Engineer: The target is a Rieske domain-containing protein from Nitrososphaerota.

Target sequence: MPRNHILHRICSSEKIKDNTFQLFTVDDTDIVVGRRNGKLFAFNNSCPHRGASLSKGELKEDNIVCYMHGYEFNVFTGKLENMKSWKKQDTWLEQNPEWRKAGDLVLYPVSEKNGSIFVDI

Starting nanobody: EVQLVESGGGLVQPGRSLTLSCAASGFDVDDYDMGWYRQAPGKQRELVAAISGGLTAYADSVKGRFTISRDNAKNSIYLQMNSLRPEDTALYYCAAANYMVDGTYWGQGTQVTVSS

Structure prediction before any mutation:
């Protein structure tokens, strides 16, 4: 199903500091809205890999890093940039190819107008 | 303090069922990949079942007989073991891991013994 394509006011511009991001719930959709070097980004909160909350991750340059498996996605293009296969001692993670599969971020158009941030969902 | 406490093991006859429980404290099970491992005498510890987000995986030897589940309200995972066989005899461990934490958290294990 296509998205609803409804423009939503998320917050005041001042709420999103440079090089930060925050979780917002818009209707039934959790999204991450953030700013990197002055540029806004918005994407679905669900990690394309296993559905972990990307809002619990960290921003590394232009990439959001998922806290569960360390997959990195570019916040502006949505592209999976690093599909890390990490292995901690005695872990079972990332040994099965089906566990490694991930898509790209689901991005939303984001804009700033009159001191407010809007997202097209 | 992080703890994983397994329970539900015991001695059962072949073909019977057991349910193992693992209660977690010090973290939310929903923030981790969770799994059950087992170690039989003289063998290396092996993955039995895992749950990550909405996906599950099983060792071939238990597929169709064992089911892993997660209950976030009780901060626990479970292993339903049906049609038990003597080769399922092992010490069963609960484990938790994710990328942000160094190492794997392990429980102390619960013994399952299947014998006629």
């Amino acid at each position: 199903m296509p998205r609803n394509h409804i423009l939503h006011r998320i917050c005041s511009s001042e709420k999103i500091k440079d090089n930060t991001f925050q979780l917002f719930t818009v209707d039934d959709t959790d999204i991450v809205v953030g700013r990197r070097n002055g540029k806004l980004f918005a994407f679905n909160n669900s990690c394309p890999h296993r559905g972990a909350s990307l809002s619990k991750g960290e921003l590394k340059e232009d990439n959001i890093v998922c806290y569960m498996h360390g997959y990195e996605f570019n916040v502006f293009t949505g592209k999976l940039e690093n599909m890390k296969s990490w292995k901690k001692q005695d872990t079972w993670l990332e040994q099965n190819p089906e566990w490694r599969k991930a898509g790209d971020l689901v991005l939303y158009p984001v804009s700033e107008k009159n001191g407010s941030i809007f997202v097209d969902i | 303090e992080v703890q994983l406490v397994e329970s539900g093991g015991g001695l059962v006859q072949p073909g019977r069922s057991l349910t193992l429980s693992c209660a977690a404290s010090g973290f939310d099970v929903d923030d981790y990949d969770m799994g059950w491992y087992r170690q039989a005498p003289g063998k290396q510890r092996e993955l039995v079942a895992a749950i990550s987000g909405g996906l599950t995986a099983y060792a071939d030897s238990v597929k169709g007989r064992f089911t892993i589940s997660r209950d976030n309200a009780k901060n626990s995972i479970y292993l339903q073991m049906n049609s038990l066989r003597p080769e399922d005899t092992a010490l069963y461990y609960c484990a938790a891991a994710n990328y942000m934490v160094d190492g794997t958290y392990w429980g102390q294990g619960t013994q399952v013994t299947v014998s006629s």

Analyst: All the structures and binding outcomes here are computed predictions, and none is an experimental measurement.

Engineer: What does A97G, in the binder's CDR3, do?

Analyst: Computed binding stays about the same, so the starting design is kept. Neither alanine nor glycine makes a lasting contact with the target, which probably explains why the methyl group is not missed.

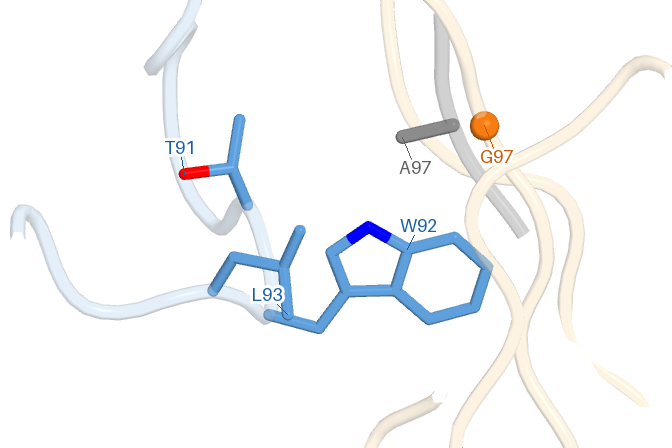
A97G is shown near target T91, W92 and L93, with the old side chain gray, the new one orange and the target's residues blue. Here and below, any dashes link polar atoms that lie close in one sampled model; some don't hold up in repeat predictions, and the text doesn't count them.

Engineer: What about D33F, in CDR1?

Analyst: It scores below the starting design and is dropped. The aspartate hydrogen-bonds to target H69 and rests against H69 and L93. With phenylalanine there is no reliable placement of the binder, so I can only infer that a bulky ring unable to make that bond suits the spot poorly.

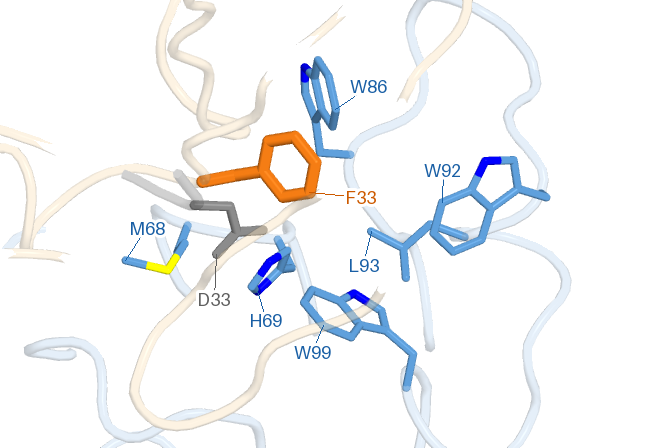
D33F is shown with target M68, H69, W86 and L93.

Engineer: And G103Y, in CDR3?

Analyst: Computed binding hardly moves, and the glycine stays. It only grazes target K88, and tyrosine finds no stable partner despite its size. Binder D33 also loses its contact with target L93, at no apparent cost.

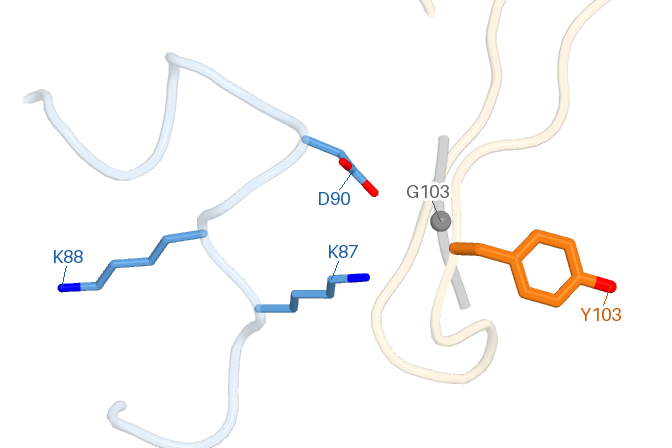
G103Y is shown with target K87, K88 and D90.

Engineer: How does D31G+Y32P+S52R+G103A fare, with changes in all three CDRs?

Analyst: Computed binding falls sharply, and none is kept. Binder D31 has a salt bridge to target K56 and a hydrogen bond to Y67, while binder S52 lies against target W99. The other two original residues touch only lightly. The new complex is too uncertain to read. Losing the acid, constraining CDR1 with proline or placing arginine near target R50 could each hurt, but their effects cannot be separated.

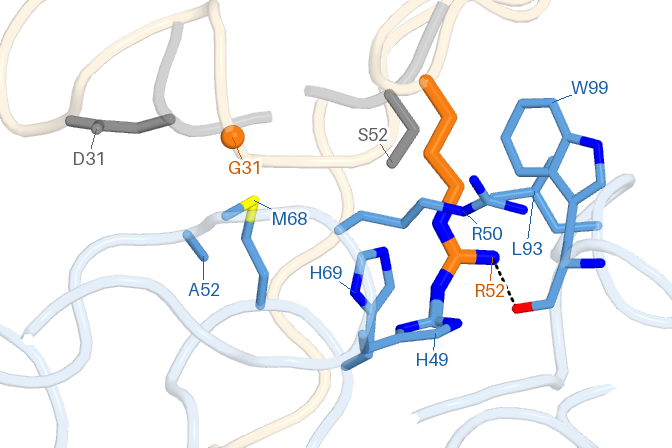
S52R and D31G are shown with target R50, M68, H69 and W99.

Engineer: What happens with S52D alone, in CDR2?

Analyst: Computed binding goes up, making this the best design so far. Where serine only leans on target W99, aspartate keeps that contact, forms a salt bridge and a backbone hydrogen bond with target R50, and hydrogen-bonds to target H69 and W99. A short acid seems to suit this cluster of positive charge and hydrogen-bond donors, even though binder D33 lets go of target L93. S52D is carried forward.

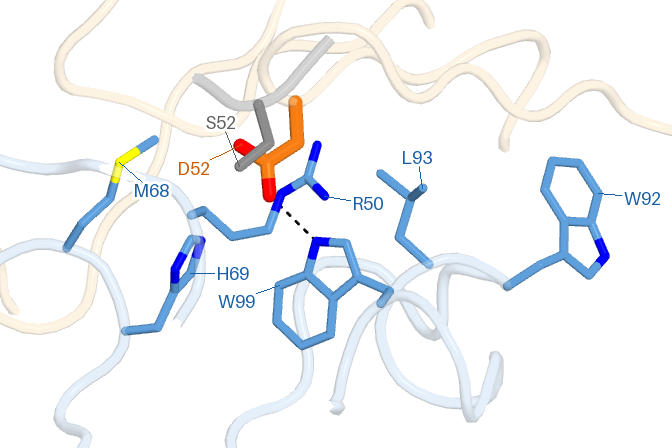
S52D is shown with target R50, H69 and W99.

Engineer: On that background, what does D33I+A59F+N98L+Y99F give?

Analyst: It scores below the best design so far and is set aside. In CDR2, F59 gains a contact with target W92, and in CDR3, L98 reaches target Y67 as well as M68. However, binder I33 touches target H69 without the hydrogen bond, and binder F99 keeps the backbone bond to target M68 but loses the one to Y67. The added nonpolar contact may not repay those lost bonds, though no single change can be blamed.

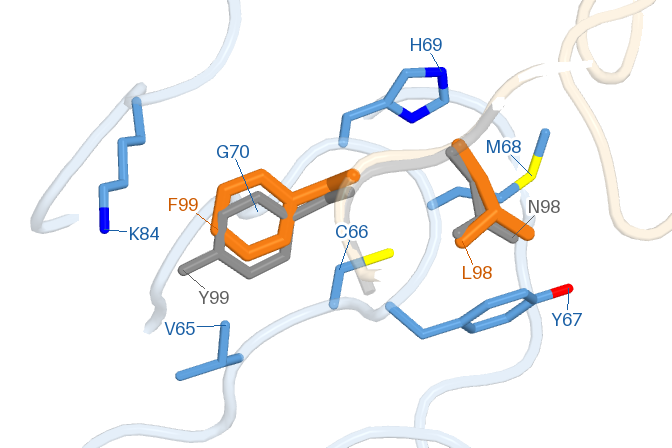
Y99F and N98L are shown with target Y67, M68, H69, G70 and K84.

Engineer: How about A57E, in CDR2?

Analyst: It scores level with the best design so far, so it is not adopted. Alanine sits against target W92 and L93, whereas glutamate settles on nothing here. Binder L55 also loses target W99, while binder D33 gains target W92. The contacts do not clearly explain why the losses cost so little.

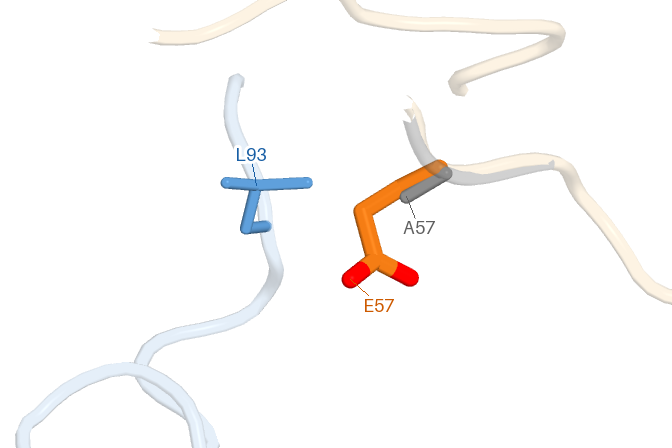
A57E is shown near target L93, with the old binder laid onto the new pose.

Engineer: What comes of D33K+L55Q+A57Y+N98F, spread over the three loops?

Analyst: A large drop in computed binding, so the set is discarded. Beforehand, binder D33 bonds to target H69, L55 lies against target R50 and W99, A57 against target W92 and L93, and N98 against target M68. Afterwards no dependable arrangement emerges. Reversing the charge at 33 or crowding the interface with two rings are possible causes.

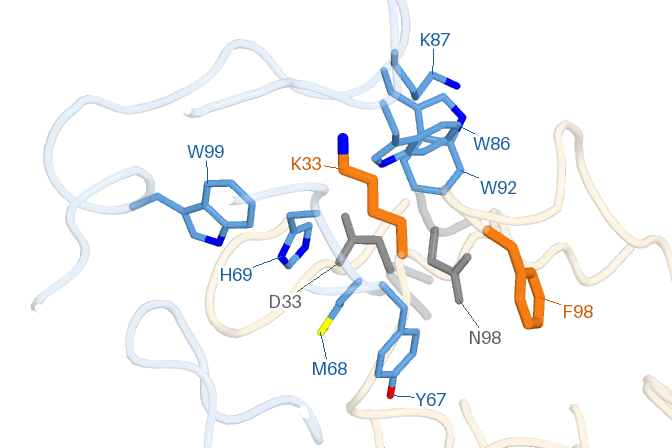
D33K and N98F are shown with target Y67, M68, H69, W86 and K87.

Engineer: And the single change Y99Q, in CDR3?

Analyst: That scores far below the best design so far, and tyrosine stays. Its backbone hydrogen-bonds to the backbone of target Y67 and M68, and it fits against target H69 and G70. The glutamine design has no trustworthy bound structure. Glutamine offers the same backbone groups, so the ring probably helps hold them in position.

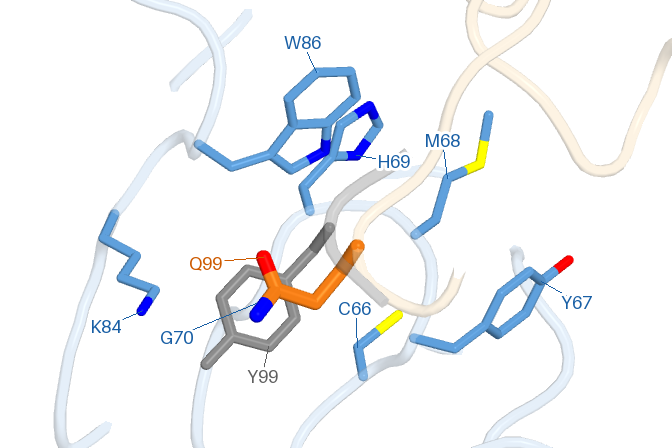
Y99Q is shown with target Y67, M68, H69 and G70.

Engineer: Where does Y32P+D33S+L55Q+A97F land?

Analyst: Computed binding goes down steeply, and nothing is retained. Binder Y32 and A97 only brush target M68 and W86, respectively, but D33 bonds to target H69 and L55 covers target R50 and W99. The new contacts cannot be assigned with confidence. Proline may distort CDR1, or serine may be a poor substitute for the acid, but neither idea is tested alone.

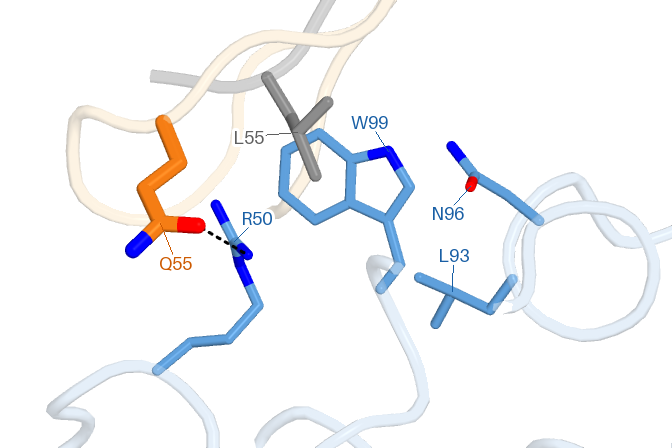
L55Q is shown with target R50, L93, N96 and W99.

Engineer: What does G53F do in CDR2?

Analyst: Computed binding is essentially unchanged, so glycine remains. It has no regular partner, while phenylalanine lies against target R50, A52 and M68. The extra contact brings no predicted benefit, for reasons the contacts do not reveal.

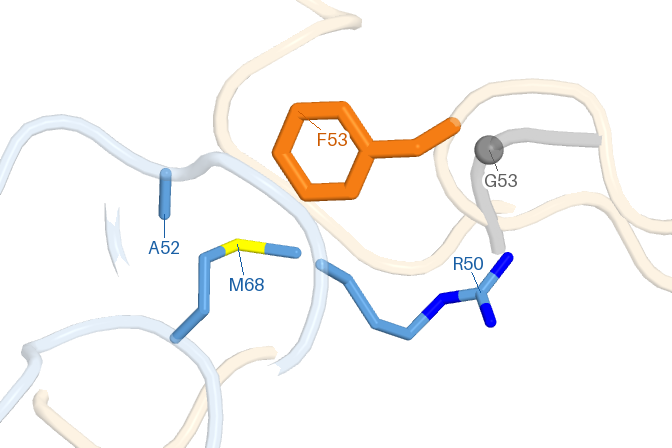
G53F is shown with target R50, A52 and M68.

Engineer: How does D52W+Y99H+M100R+T104W compare, across CDR2 and CDR3?

Analyst: It scores far below the best design so far and is dropped. It removes the acid that pairs with target R50 and replaces binder Y99 and M100, both of which bond to the backbone of target Y67. Binder T104 merely skims target K88. No clear binding geometry is predicted, plausibly because two anchoring regions are disturbed together.

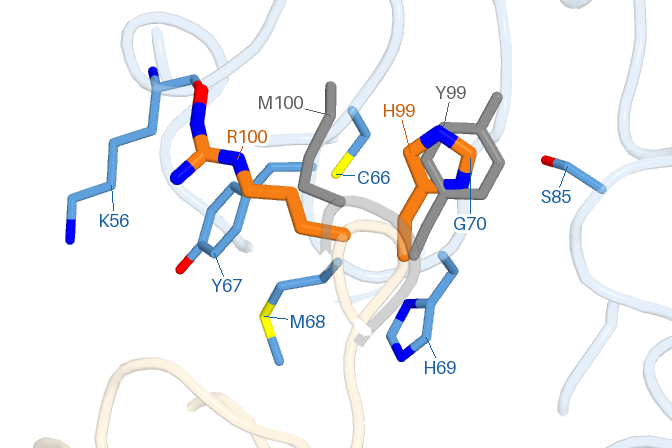
Y99H and M100R are shown with target K56, Y67, M68, H69 and G70.

Engineer: What about M100L by itself?

Analyst: The two designs score about alike, and methionine is kept. Leucine loses the contacts with target G57 and E58 but preserves both the packing and the backbone bond with target Y67. That suggests Y67 is the partner that matters, and either hydrophobic side chain can serve.

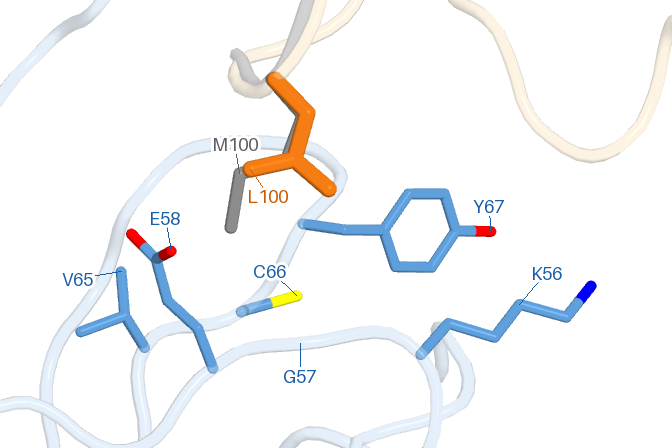
M100L is shown with target G57, E58, V65 and Y67.

Engineer: And A97E, in the same loop?

Analyst: Computed binding holds steady, so alanine stays. It has only a glancing contact with target W86. Glutamate reaches target K87, and binder D33 gains a salt bridge to that lysine. Charge pairs can cost about as much in lost hydration as they return, which may be the case here.

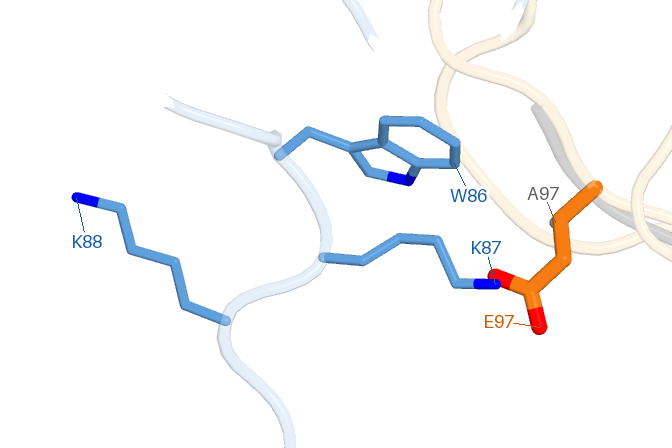
A97E is shown with target W86, K87 and K88.

Engineer: What comes of Y32F+L55G+A57E+N98Q?

Analyst: Computed binding rises sharply, and all four changes enter the best design so far. Binder E57 now forms a salt bridge with target R50 and lies along W92, L93 and W99. Binder G55 gives up most of leucine's contact, while its neighbour G54 gains a backbone-to-backbone bond with target R50. Framework L47 adds a backbone bond to target W92 and a contact with L93. Binder position 98 shifts from target M68 to Y67, and position 32 still just grazes target M68.

Since A57E alone makes no difference, its surroundings seem to matter. Glycine at 55 may give CDR2 the room or flexibility to bring glutamate to the arginine, but no change can take the credit alone.

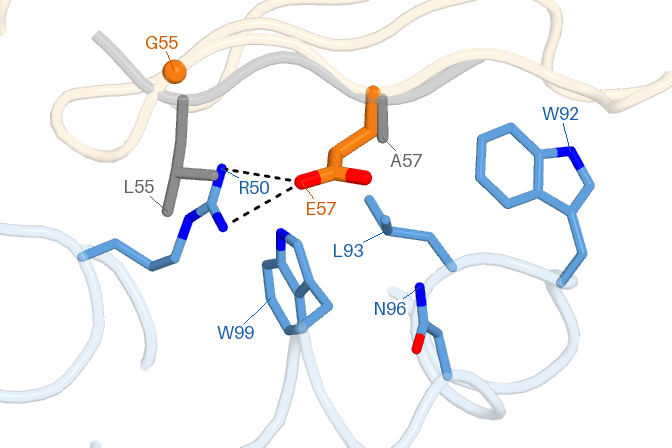
A57E and L55G are shown with target R50, W92, L93 and W99, with the old binder laid onto the new pose.

Engineer: From there, what does F32H+D52E+G54E+D102E do?

Analyst: It scores far below the best design so far and is not kept. Binder E52 bonds to target W99 but lacks aspartate's salt bridge to R50, and binder E54 loses glycine's backbone bond to that arginine. Binder L47 loses its bond to target W92, and A59 its contact there. Positions 32 and 102 contribute little contact either way. A loosened hold on target R50 and W92 probably outweighs the gains, which include a salt bridge from binder D33 to target K87.

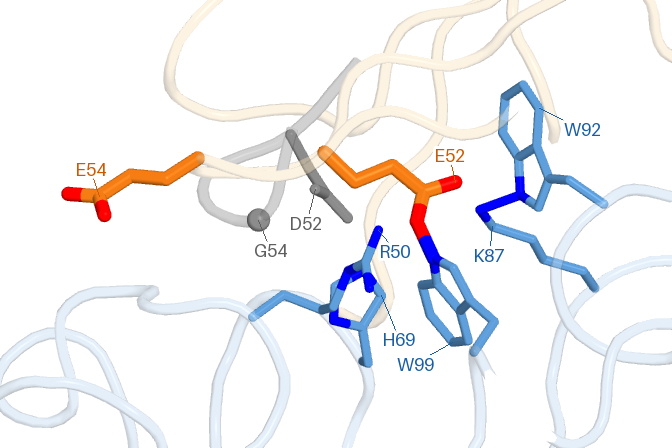
D52E and G54E are shown with target R50, H69, W92 and W99.

Engineer: How about D33E, in CDR1?

Analyst: Computed binding drops a long way, so aspartate stays. Glutamate still hydrogen-bonds to target H69, but it trades packing against M68 and H69 for W92 and W99, and bonds to the W92 backbone. Meanwhile binder L47 loses its bond to target W92 and its contact with L93, and binder E57 loses its salt bridge to target R50. With the charge unchanged, one extra methylene appears enough to upset neighbouring interactions.

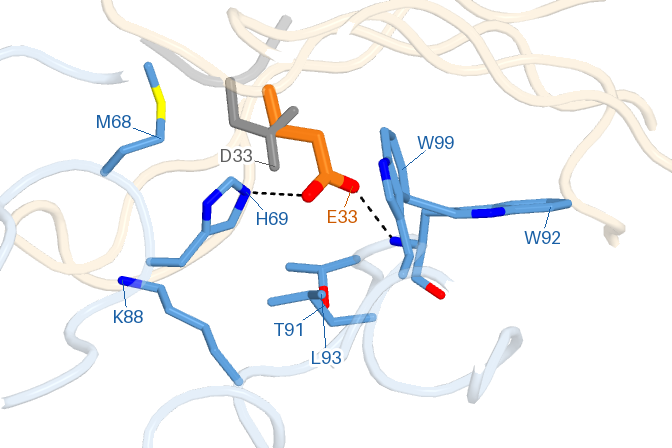
D33E is shown with target M68, H69, W92, L93 and W99.

Engineer: Which design is best overall?

Analyst: The one carrying Y32F+S52D+L55G+A57E+N98Q. It scores far above the start, and its interface is predicted with moderate confidence.

Final sequence: EVQLVESGGGLVQPGRSLTLSCAASGFDVDDFDMGWYRQAPGKQRELVAAIDGGGTEYADSVKGRFTISRDNAKNSIYLQMNSLRPEDTALYYCAAAQYMVDGTYWGQGTQVTVSS

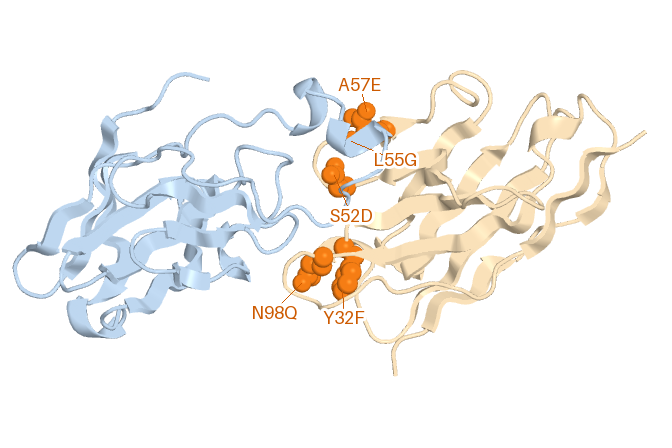
The whole final complex is shown with the target pale blue, the binder pale orange and the side chains that differ from the start as orange spheres.

Engineer: So what does this target want from a binder?

Analyst: The predictions favor a CDR2 built around target R50, with aspartate at 52, glycine at 54 for a backbone bond, and glutamate at 57 alongside glycine at 55, although that pair helps only as part of a set of four changes. Binder L47, E57 and A59 cover the hydrophobic patch around target W92.

In CDR1, they favor aspartate at 33 against target H69, as every design that replaces it scores lower, while binder D31 pairs with target K56 and Y67. In CDR3, they favor tyrosine at 99 and a hydrophobic methionine or leucine at 100, with backbone bonds to the target loop at Y67 and M68.

They argue against lengthening the acid at 33 and probably at 52, replacing the ring at 99 with a flexible polar chain, and giving up hydrogen bonds for nonpolar bulk. Larger side chains at binder positions 53, 97 and 103 bring no computed gain, even when they add contacts.